# Reading an antibody interface with a helix-turn-helix domain protein

The starting design is an antibody Fv that rests its three heavy-chain CDR loops on a helix-turn-helix domain protein. All structures here are computer models, and every binding outcome is a prediction drawn from them, not a measurement.

Target: MRSDAFIHDLIDWIDNNIEGRLDLDTVSERAGYSKWHLQRMFKEHTGYPLGEYIRSQKLKKSADRLTTSNEPILNVAISLGFDSQQSFNRSFKRQFGKAPGAWRRSVVQQHSKSLQS

Starting design: VH: EVQLVESGGGLVQPGGSLRLSCAASGFLFKVFSMNWVRQAPGKGLEWVGEIKAEMYLYTTHYAESVKGRFTISRDDSKNSLYLQMNSLKTEDTAVYYCARTDVHVDDYGLYTNTIGPWGQGTTVTVSS VL: DIVMTQTPLSLSVTPGQPASISCKSSQSLVNSNGKNLLNWVLQKPGQSPQRLIYEASKRDSGVPDRFSGSGSGTDFTLKISRVEAEDVGVYYCMQTLDLVTFGQGTKLEIK

Predicted complex (target, then binder):
Amino acid sequence: MRSDAFIHDLIDWIDNNIEGRLDLDTVSERAGYSKWHLQRMFKEHTGYPLGEYIRSQKLKKSADRLTTSNEPILNVAISLGFDSQQSFNRSFKRQFGKAPGAWRRSVVQQHSKSLQS
Amino acid sequence: EVQLVESGGGLVQPGGSLRLSCAASGFLFKVFSMNWVRQAPGKGLEWVGEIKAEMYLYTTHYAESVKGRFTISRDDSKNSLYLQMNSLKTEDTAVYYCARTDVHVDDYGLYTNTIGPWGQGTTVTVSS
Amino acid sequence: DIVMTQTPLSLSVTPGQPASISCKSSQSLVNSNGKNLLNWVLQKPGQSPQRLIYEASKRDSGVPDRFSGSGSGTDFTLKISRVEAEDVGVYYCMQTLDLVTFGQGTKLEIK
Repeated sequence: MRSDAFIHDLIDWIDNNIEGRLDLDTVSERAGYSKWHLQRMFKEHTGYPLGEYIRSQKLKKSADRLTTSNEPILNVAISLGFDSQQSFNRSFKRQFGKAPGAWRRSVVQQHSKSLQS
Repeated sequence: EVQLVESGGGLVQPGGSLRLSCAASGFLFKVFSMNWVRQAPGKGLEWVGEIKAEMYLYTTHYAESVKGRFTISRDDSKNSLYLQMNSLKTEDTAVYYCARTDVHVDDYGLYTNTIGPWGQGTTVTVSS
Repeated sequence: DIVMTQTPLSLSVTPGQPASISCKSSQSLVNSNGKNLLNWVLQKPGQSPQRLIYEASKRDSGVPDRFSGSGSGTDFTLKISRVEAEDVGVYYCMQTLDLVTFGQGTKLEIK
């Protein structure tokens, strides 16, 4: 298997399985490589760190769920593999500039305005 | 290997508009946030703005000097970054560079961001 | 905005001699993980910018070890242990903690 095709397939698999508490161990087992080897391969082919890719995709998915459902924030955090709501809130704010609750409120307000026009 | 090639510069009158492009190759463009940086003749570097990767929901940020006049966009299917410049002023005269936001991760999984690599630049001249 | 102030703005150095450039920020560049988000960029004559140093002290790939960065918080230094003719250009410090801002630049010339 060519390395670029393998990495492309891996990205697609990660993106389609992010809701399953995906972590580096799980991704490495699926790929059939050690964590060290997989991180190196991913970085060489994409220029981007694998662990950071997984974490950022989890947070992206959480942002979508917060605005398309009324799920408690804690449930969203745990379902994506975060250890606590506090840890999730900190990571989320770092990525999106707002805490999860503020994010949900701001997007819901925008959606309500669109429907009124 | 990594290449960023800007285009679309030229001469334009004050109040006019211009659209710059940056073609990327040699890396997976869609996972990187991207930046525009400019340099007026004989002056230093000035950050213009950023557009984040899809996983950061394509959020944008702008330097105060261009806010409301410039718009950054991207097309991940074409590996391309764009800068739409409206209501141009003579002080917008500069070489415009696109630049990648790089991410470094230490042994503990902690990450930091920096800027680079850079393109070769495209020149915008705003004069009557 | 975080203001970045470089000194000196111009340096003229005899080949083989050391050079030192100072960069001060208007606020701490330490992130929540204790990392200093200070970078050094070189622009050689007629060329686009290139990164030399990230995280205050880490050399980018391919950067000679005669370049070293140090400092923390608000005070940072770039040193060149033995200046070579190819080191001519303008050196910028650049913070990436809160958006991006550059110092004014330091022009390095050879005597």

Numbering is sequential along each chain and follows no antibody scheme. Binder residues carry a chain label (VH or VL), and unlabelled residues are the target's.

In CDR-H1, VH L28, VH V31 and VH F32 cover the target's T46, G47, Y48 and Y53. CDR-H2 meets the helices: VH E54 pairs with K60, VH M55 and VH Y56 reach Y48, S56 and Q95, and VH L57 lies against K60, F96 and W103. CDR-H3 runs over the loop containing P49 and reaches K43 and E52.

## Across the three heavy-chain loops

Step 1 is VH K30Q, which is predicted to be neutral. This CDR-H1 lysine only grazes I11, and glutamine makes no lasting contact, so there seems to be little to lose in this pose. The starting design stays.

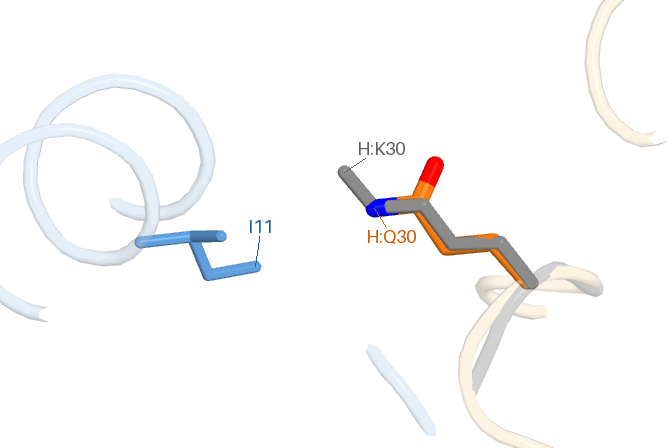
VH K30Q beside target I11, with the old side chain gray, the new one orange and the target's residues blue. Here and below, any dashes link polar atoms that lie close in one sampled model; a bond that most other predictions lack is treated as absent in the text.

In step 2, VH L57S is predicted to be strongly deleterious and is dropped. Leucine nestles against F96, W103 and K60, whereas the serine variant cannot be placed with confidence. A small polar side chain probably cannot cover this largely hydrophobic patch, though there are no reliable new contacts to compare.

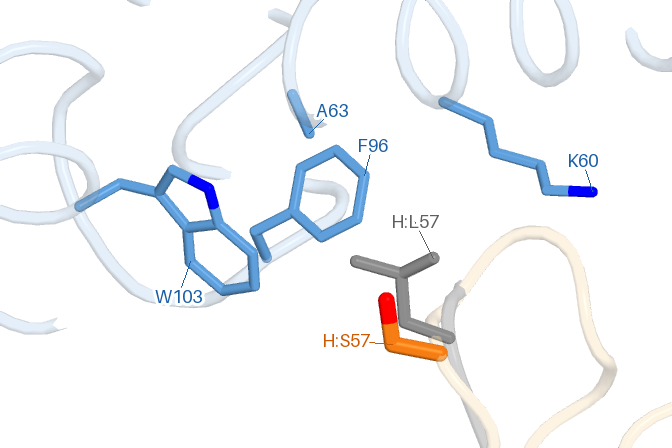
VH L57S with target K60, A63, F96 and W103.

VH V103L, step 3, gives an equally good predicted binder and is not kept. Both side chains rest on Y48 and P49. The leucine variant reaches E52 but loses a backbone hydrogen bond to K43, and these changes may cancel.

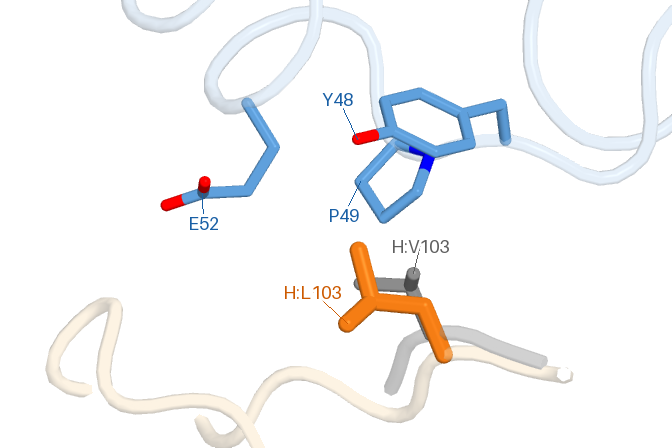
VH V103L with target Y48, P49 and E52.

## CDR-H2 beside K60 and Q95

Step 4 makes VH E54D, and the result is a better predicted binder that becomes the best design so far. Aspartate keeps the salt bridge to K60 without glutamate's packing against it, and VH Y56 loses its hydrogen bond to E52. Those losses do not explain a gain. One possibility is that the shorter acid gives up less freedom when it pairs with the lysine.

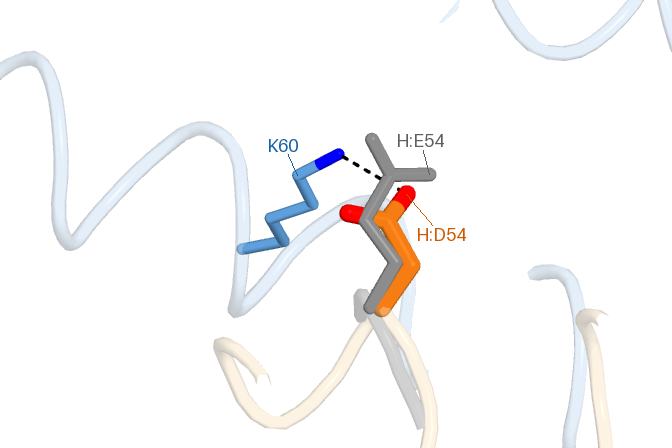
VH E54D beside target K60.

Step 5, VH Y56E, is predicted to be neutral, so tyrosine stays. Either residue leans on Q95. Over in CDR-H3, VH Y111 lets go of P49 and the E52 backbone but gains packing and a hydrogen bond with R94, perhaps an even exchange.

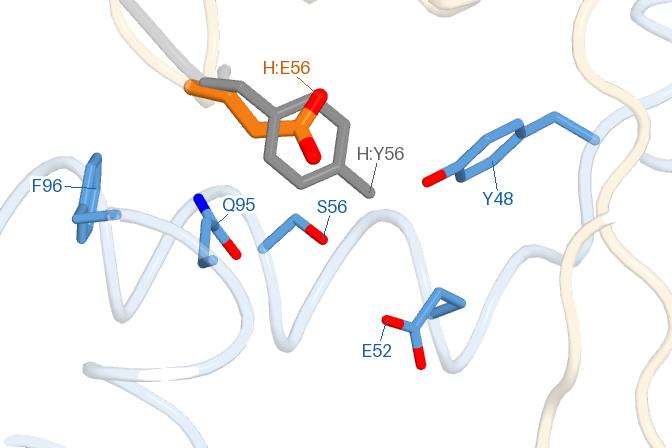
VH Y56E with target Y48, E52, S56, Q95 and F96.

With VH D54Q in step 6, the design is a poorer predicted binder, and aspartate remains. Glutamine merely brushes K60, and the salt bridge is gone. An amide is polar but uncharged, which suggests that the negative charge is what counts here.

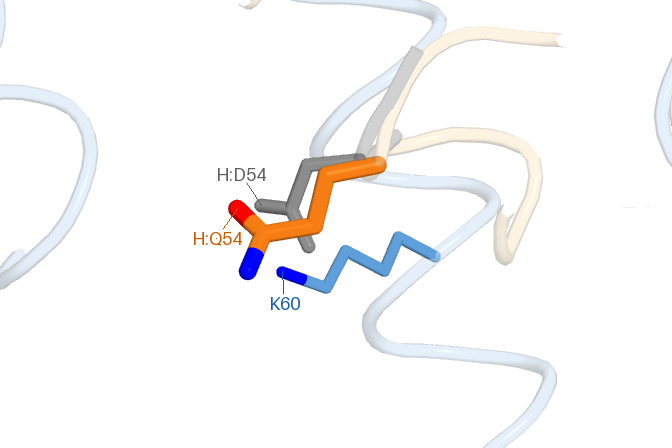
VH D54Q beside target K60.

Step 7 brings VH Y56L, which is predicted to be deleterious and is set aside. Leucine still touches Q95. VH Y111 again leaves P49 and the E52 backbone for R94, this time without a replacement hydrogen bond. That may account for the difference from glutamate, or VH position 56 may prefer a polar tip, which tyrosine and glutamate share.

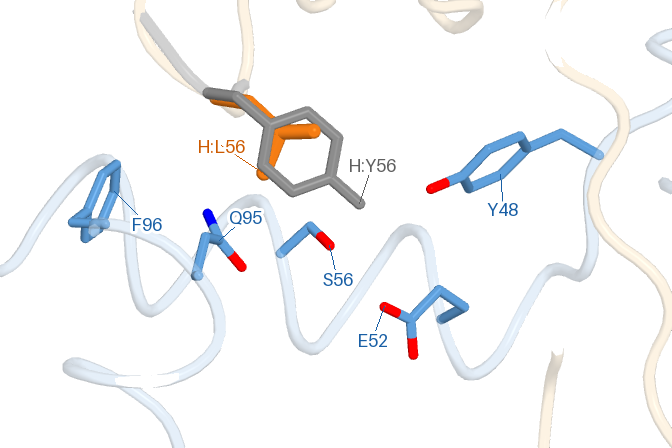
VH Y56L with target Y48, E52, S56, Q95 and F96.

## CDR-H3 on the G47–P49 loop

In step 8, VH Y111L is predicted to be neutral and is not carried forward. Tyrosine contacts P49 and E52 and hydrogen-bonds to the E52 backbone, while leucine keeps only the packing on E52. The hydrogen bond therefore looks dispensable.

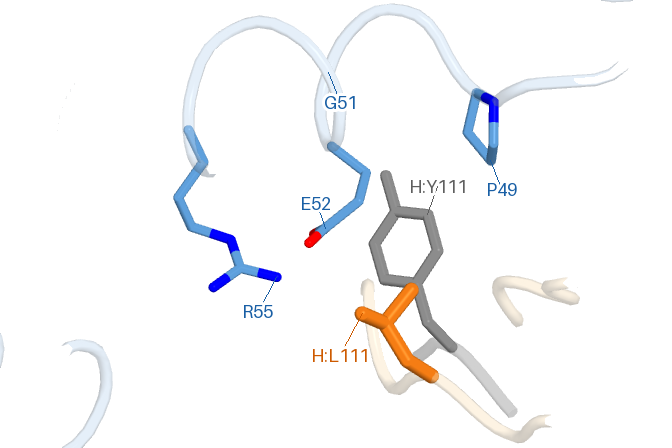
VH Y111L with target P49, G51, E52 and R55.

VH V105T, step 9, is predicted to be beneficial and joins VH E54D in the best design so far. Valine, which touches P49 in the starting design, has no persistent contact by this stage. Threonine is similar in shape but carries a hydroxyl. It lies against K43 and P49, hydrogen-bonds to the G47 backbone, and bonds to K43 through its own backbone. Target loops often leave backbone groups free for such a partner, which may explain the gain.

The pose shifts as well. VH L28 trades its packing and backbone hydrogen bond at T46 for contact with H8, VH V31 moves from Y53 to T46, and VH D54 comes near the like-charged D15.

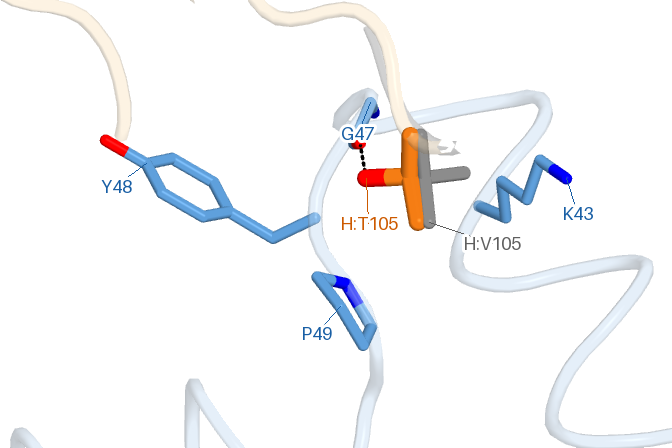
VH V105T with target K43, G47, Y48 and P49, the old binder laid onto the new pose.

Step 10, VH Y111Q, yields a poorer predicted binder and is discarded. In the shifted pose tyrosine touches Y48 and E52, but glutamine retains only E52. CDR-H1 also slides back toward its earlier contacts. Since leucine is tolerated in step 8, the cost may come from losing hydrophobic bulk.

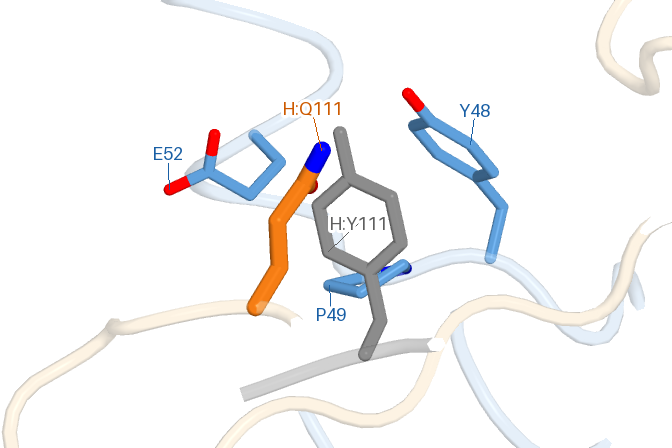
VH Y111Q with target Y48, P49 and E52.

## The helix bearing I11 and D15

The edit in step 11 is VH L28P, which is predicted to be beneficial and enters the best design so far. Leucine rests on H8, whereas proline sits on hydrophobic I11, and VH V31 regains Y53. The nonpolar match may help, as may proline's ability to stiffen a loop, but this step cannot separate the two.

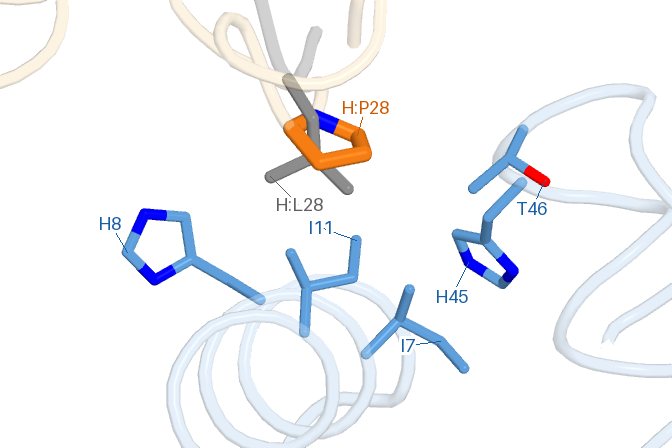
VH L28P with target I7, H8, I11, H45 and T46.

VH D54Y in step 12 makes a far poorer predicted binder, so aspartate stays. Tyrosine removes the like-charge pairing with D15, hydrogen-bonds to D15, Y53 and Q57, and still touches K60. VH K30 even gains a salt bridge to D12. However, the salt bridge to K60 disappears, and VH V31 loses Y48. As with glutamine, the missing charge is a likely cause, and the ring's bulk may add to it. More contacts need not mean better predicted binding.

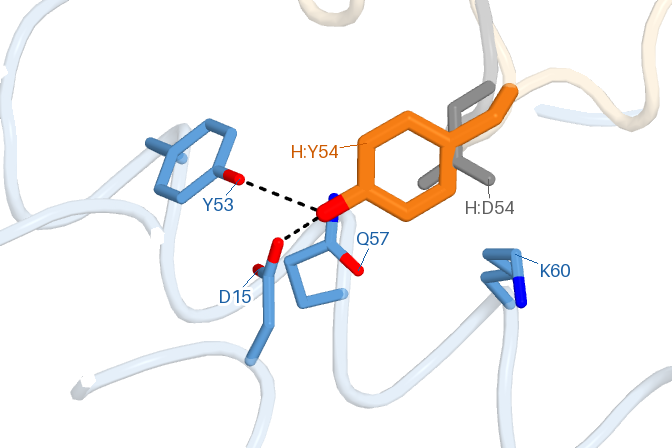
VH D54Y with target D15, Y53, Q57 and K60.

## The flank of CDR-H3

Step 13 is VH Y111M, predicted to be neutral and not retained. Tyrosine now touches just Y48, while methionine spreads over Y48, P49 and E52, and VH Y56 loses its hydrogen bond to Y48. Like the leucine result, this suggests that a sizeable nonpolar side chain is enough.

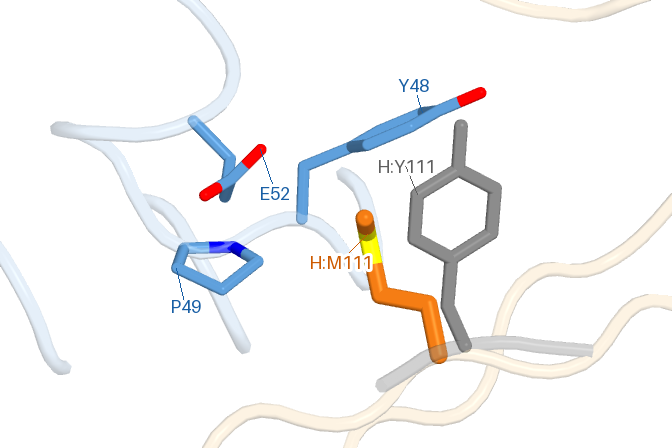
VH Y111M with target Y48, P49 and E52.

With VH T112S in step 14, the design is neither a better nor a poorer predicted binder, and threonine stays. Neither residue makes a stable contact with the target. Elsewhere the VH D106 backbone gains a hydrogen bond to K43, while VH Y56 and VH Y111 lose contacts with Y48, apparently to no net effect.

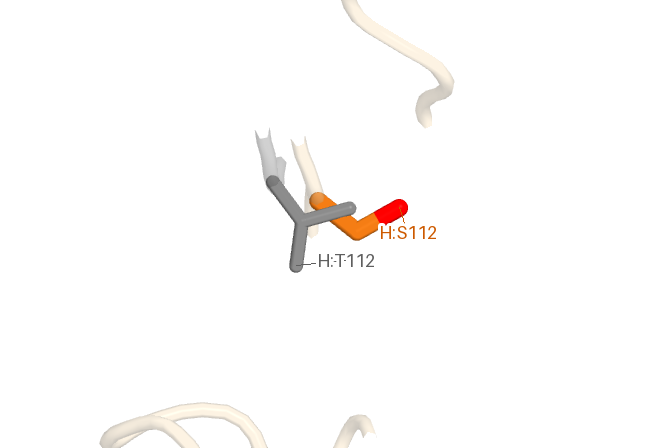
VH T112S, with no target residue close enough to be drawn.

## What this target wants

The best design overall carries VH L28P+E54D+V105T. It is a far better predicted binder than the start, and its interface is modelled with confidence.

Final design: VH: EVQLVESGGGLVQPGGSLRLSCAASGFPFKVFSMNWVRQAPGKGLEWVGEIKADMYLYTTHYAESVKGRFTISRDDSKNSLYLQMNSLKTEDTAVYYCARTDVHTDDYGLYTNTIGPWGQGTTVTVSS VL: DIVMTQTPLSLSVTPGQPASISCKSSQSLVNSNGKNLLNWVLQKPGQSPQRLIYEASKRDSGVPDRFSGSGSGTDFTLKISRVEAEDVGVYYCMQTLDLVTFGQGTKLEIK

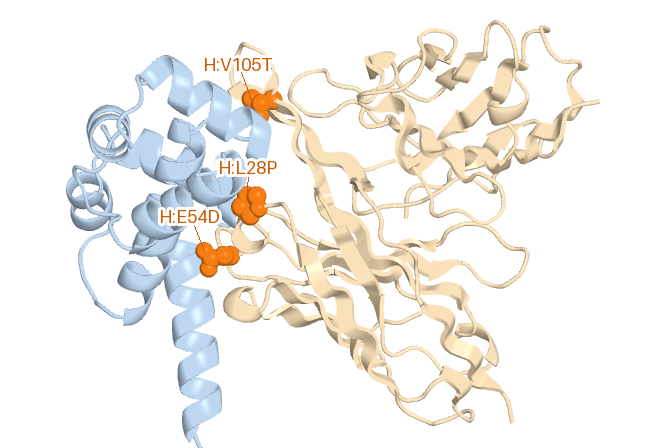
The whole final complex, with the target pale blue, the binder pale orange and the side chains of VH L28P+E54D+V105T as orange spheres.

In CDR-H2, the predictions favor a short acid at VH 54 to pair with K60, even with D15 nearby. They also favor keeping hydrophobic leucine at VH 57 against F96 and W103, and a polar-tipped residue at VH 56 beside Q95.

In CDR-H3, they favor threonine at VH 105 for hydrogen bonds around K43 and G47. Valine or leucine serves at VH 103, and tyrosine, leucine or methionine supplies hydrophobic bulk at VH 111. In CDR-H1, proline at VH 28 suits I11. VH V31 and VH M55 cover Y48 and Y53 in the final model, although no step tests them.

The edits to avoid, by these predictions, are serine at VH 57, an uncharged residue at VH 54 (especially bulky tyrosine), leucine at VH 56 and glutamine at VH 111.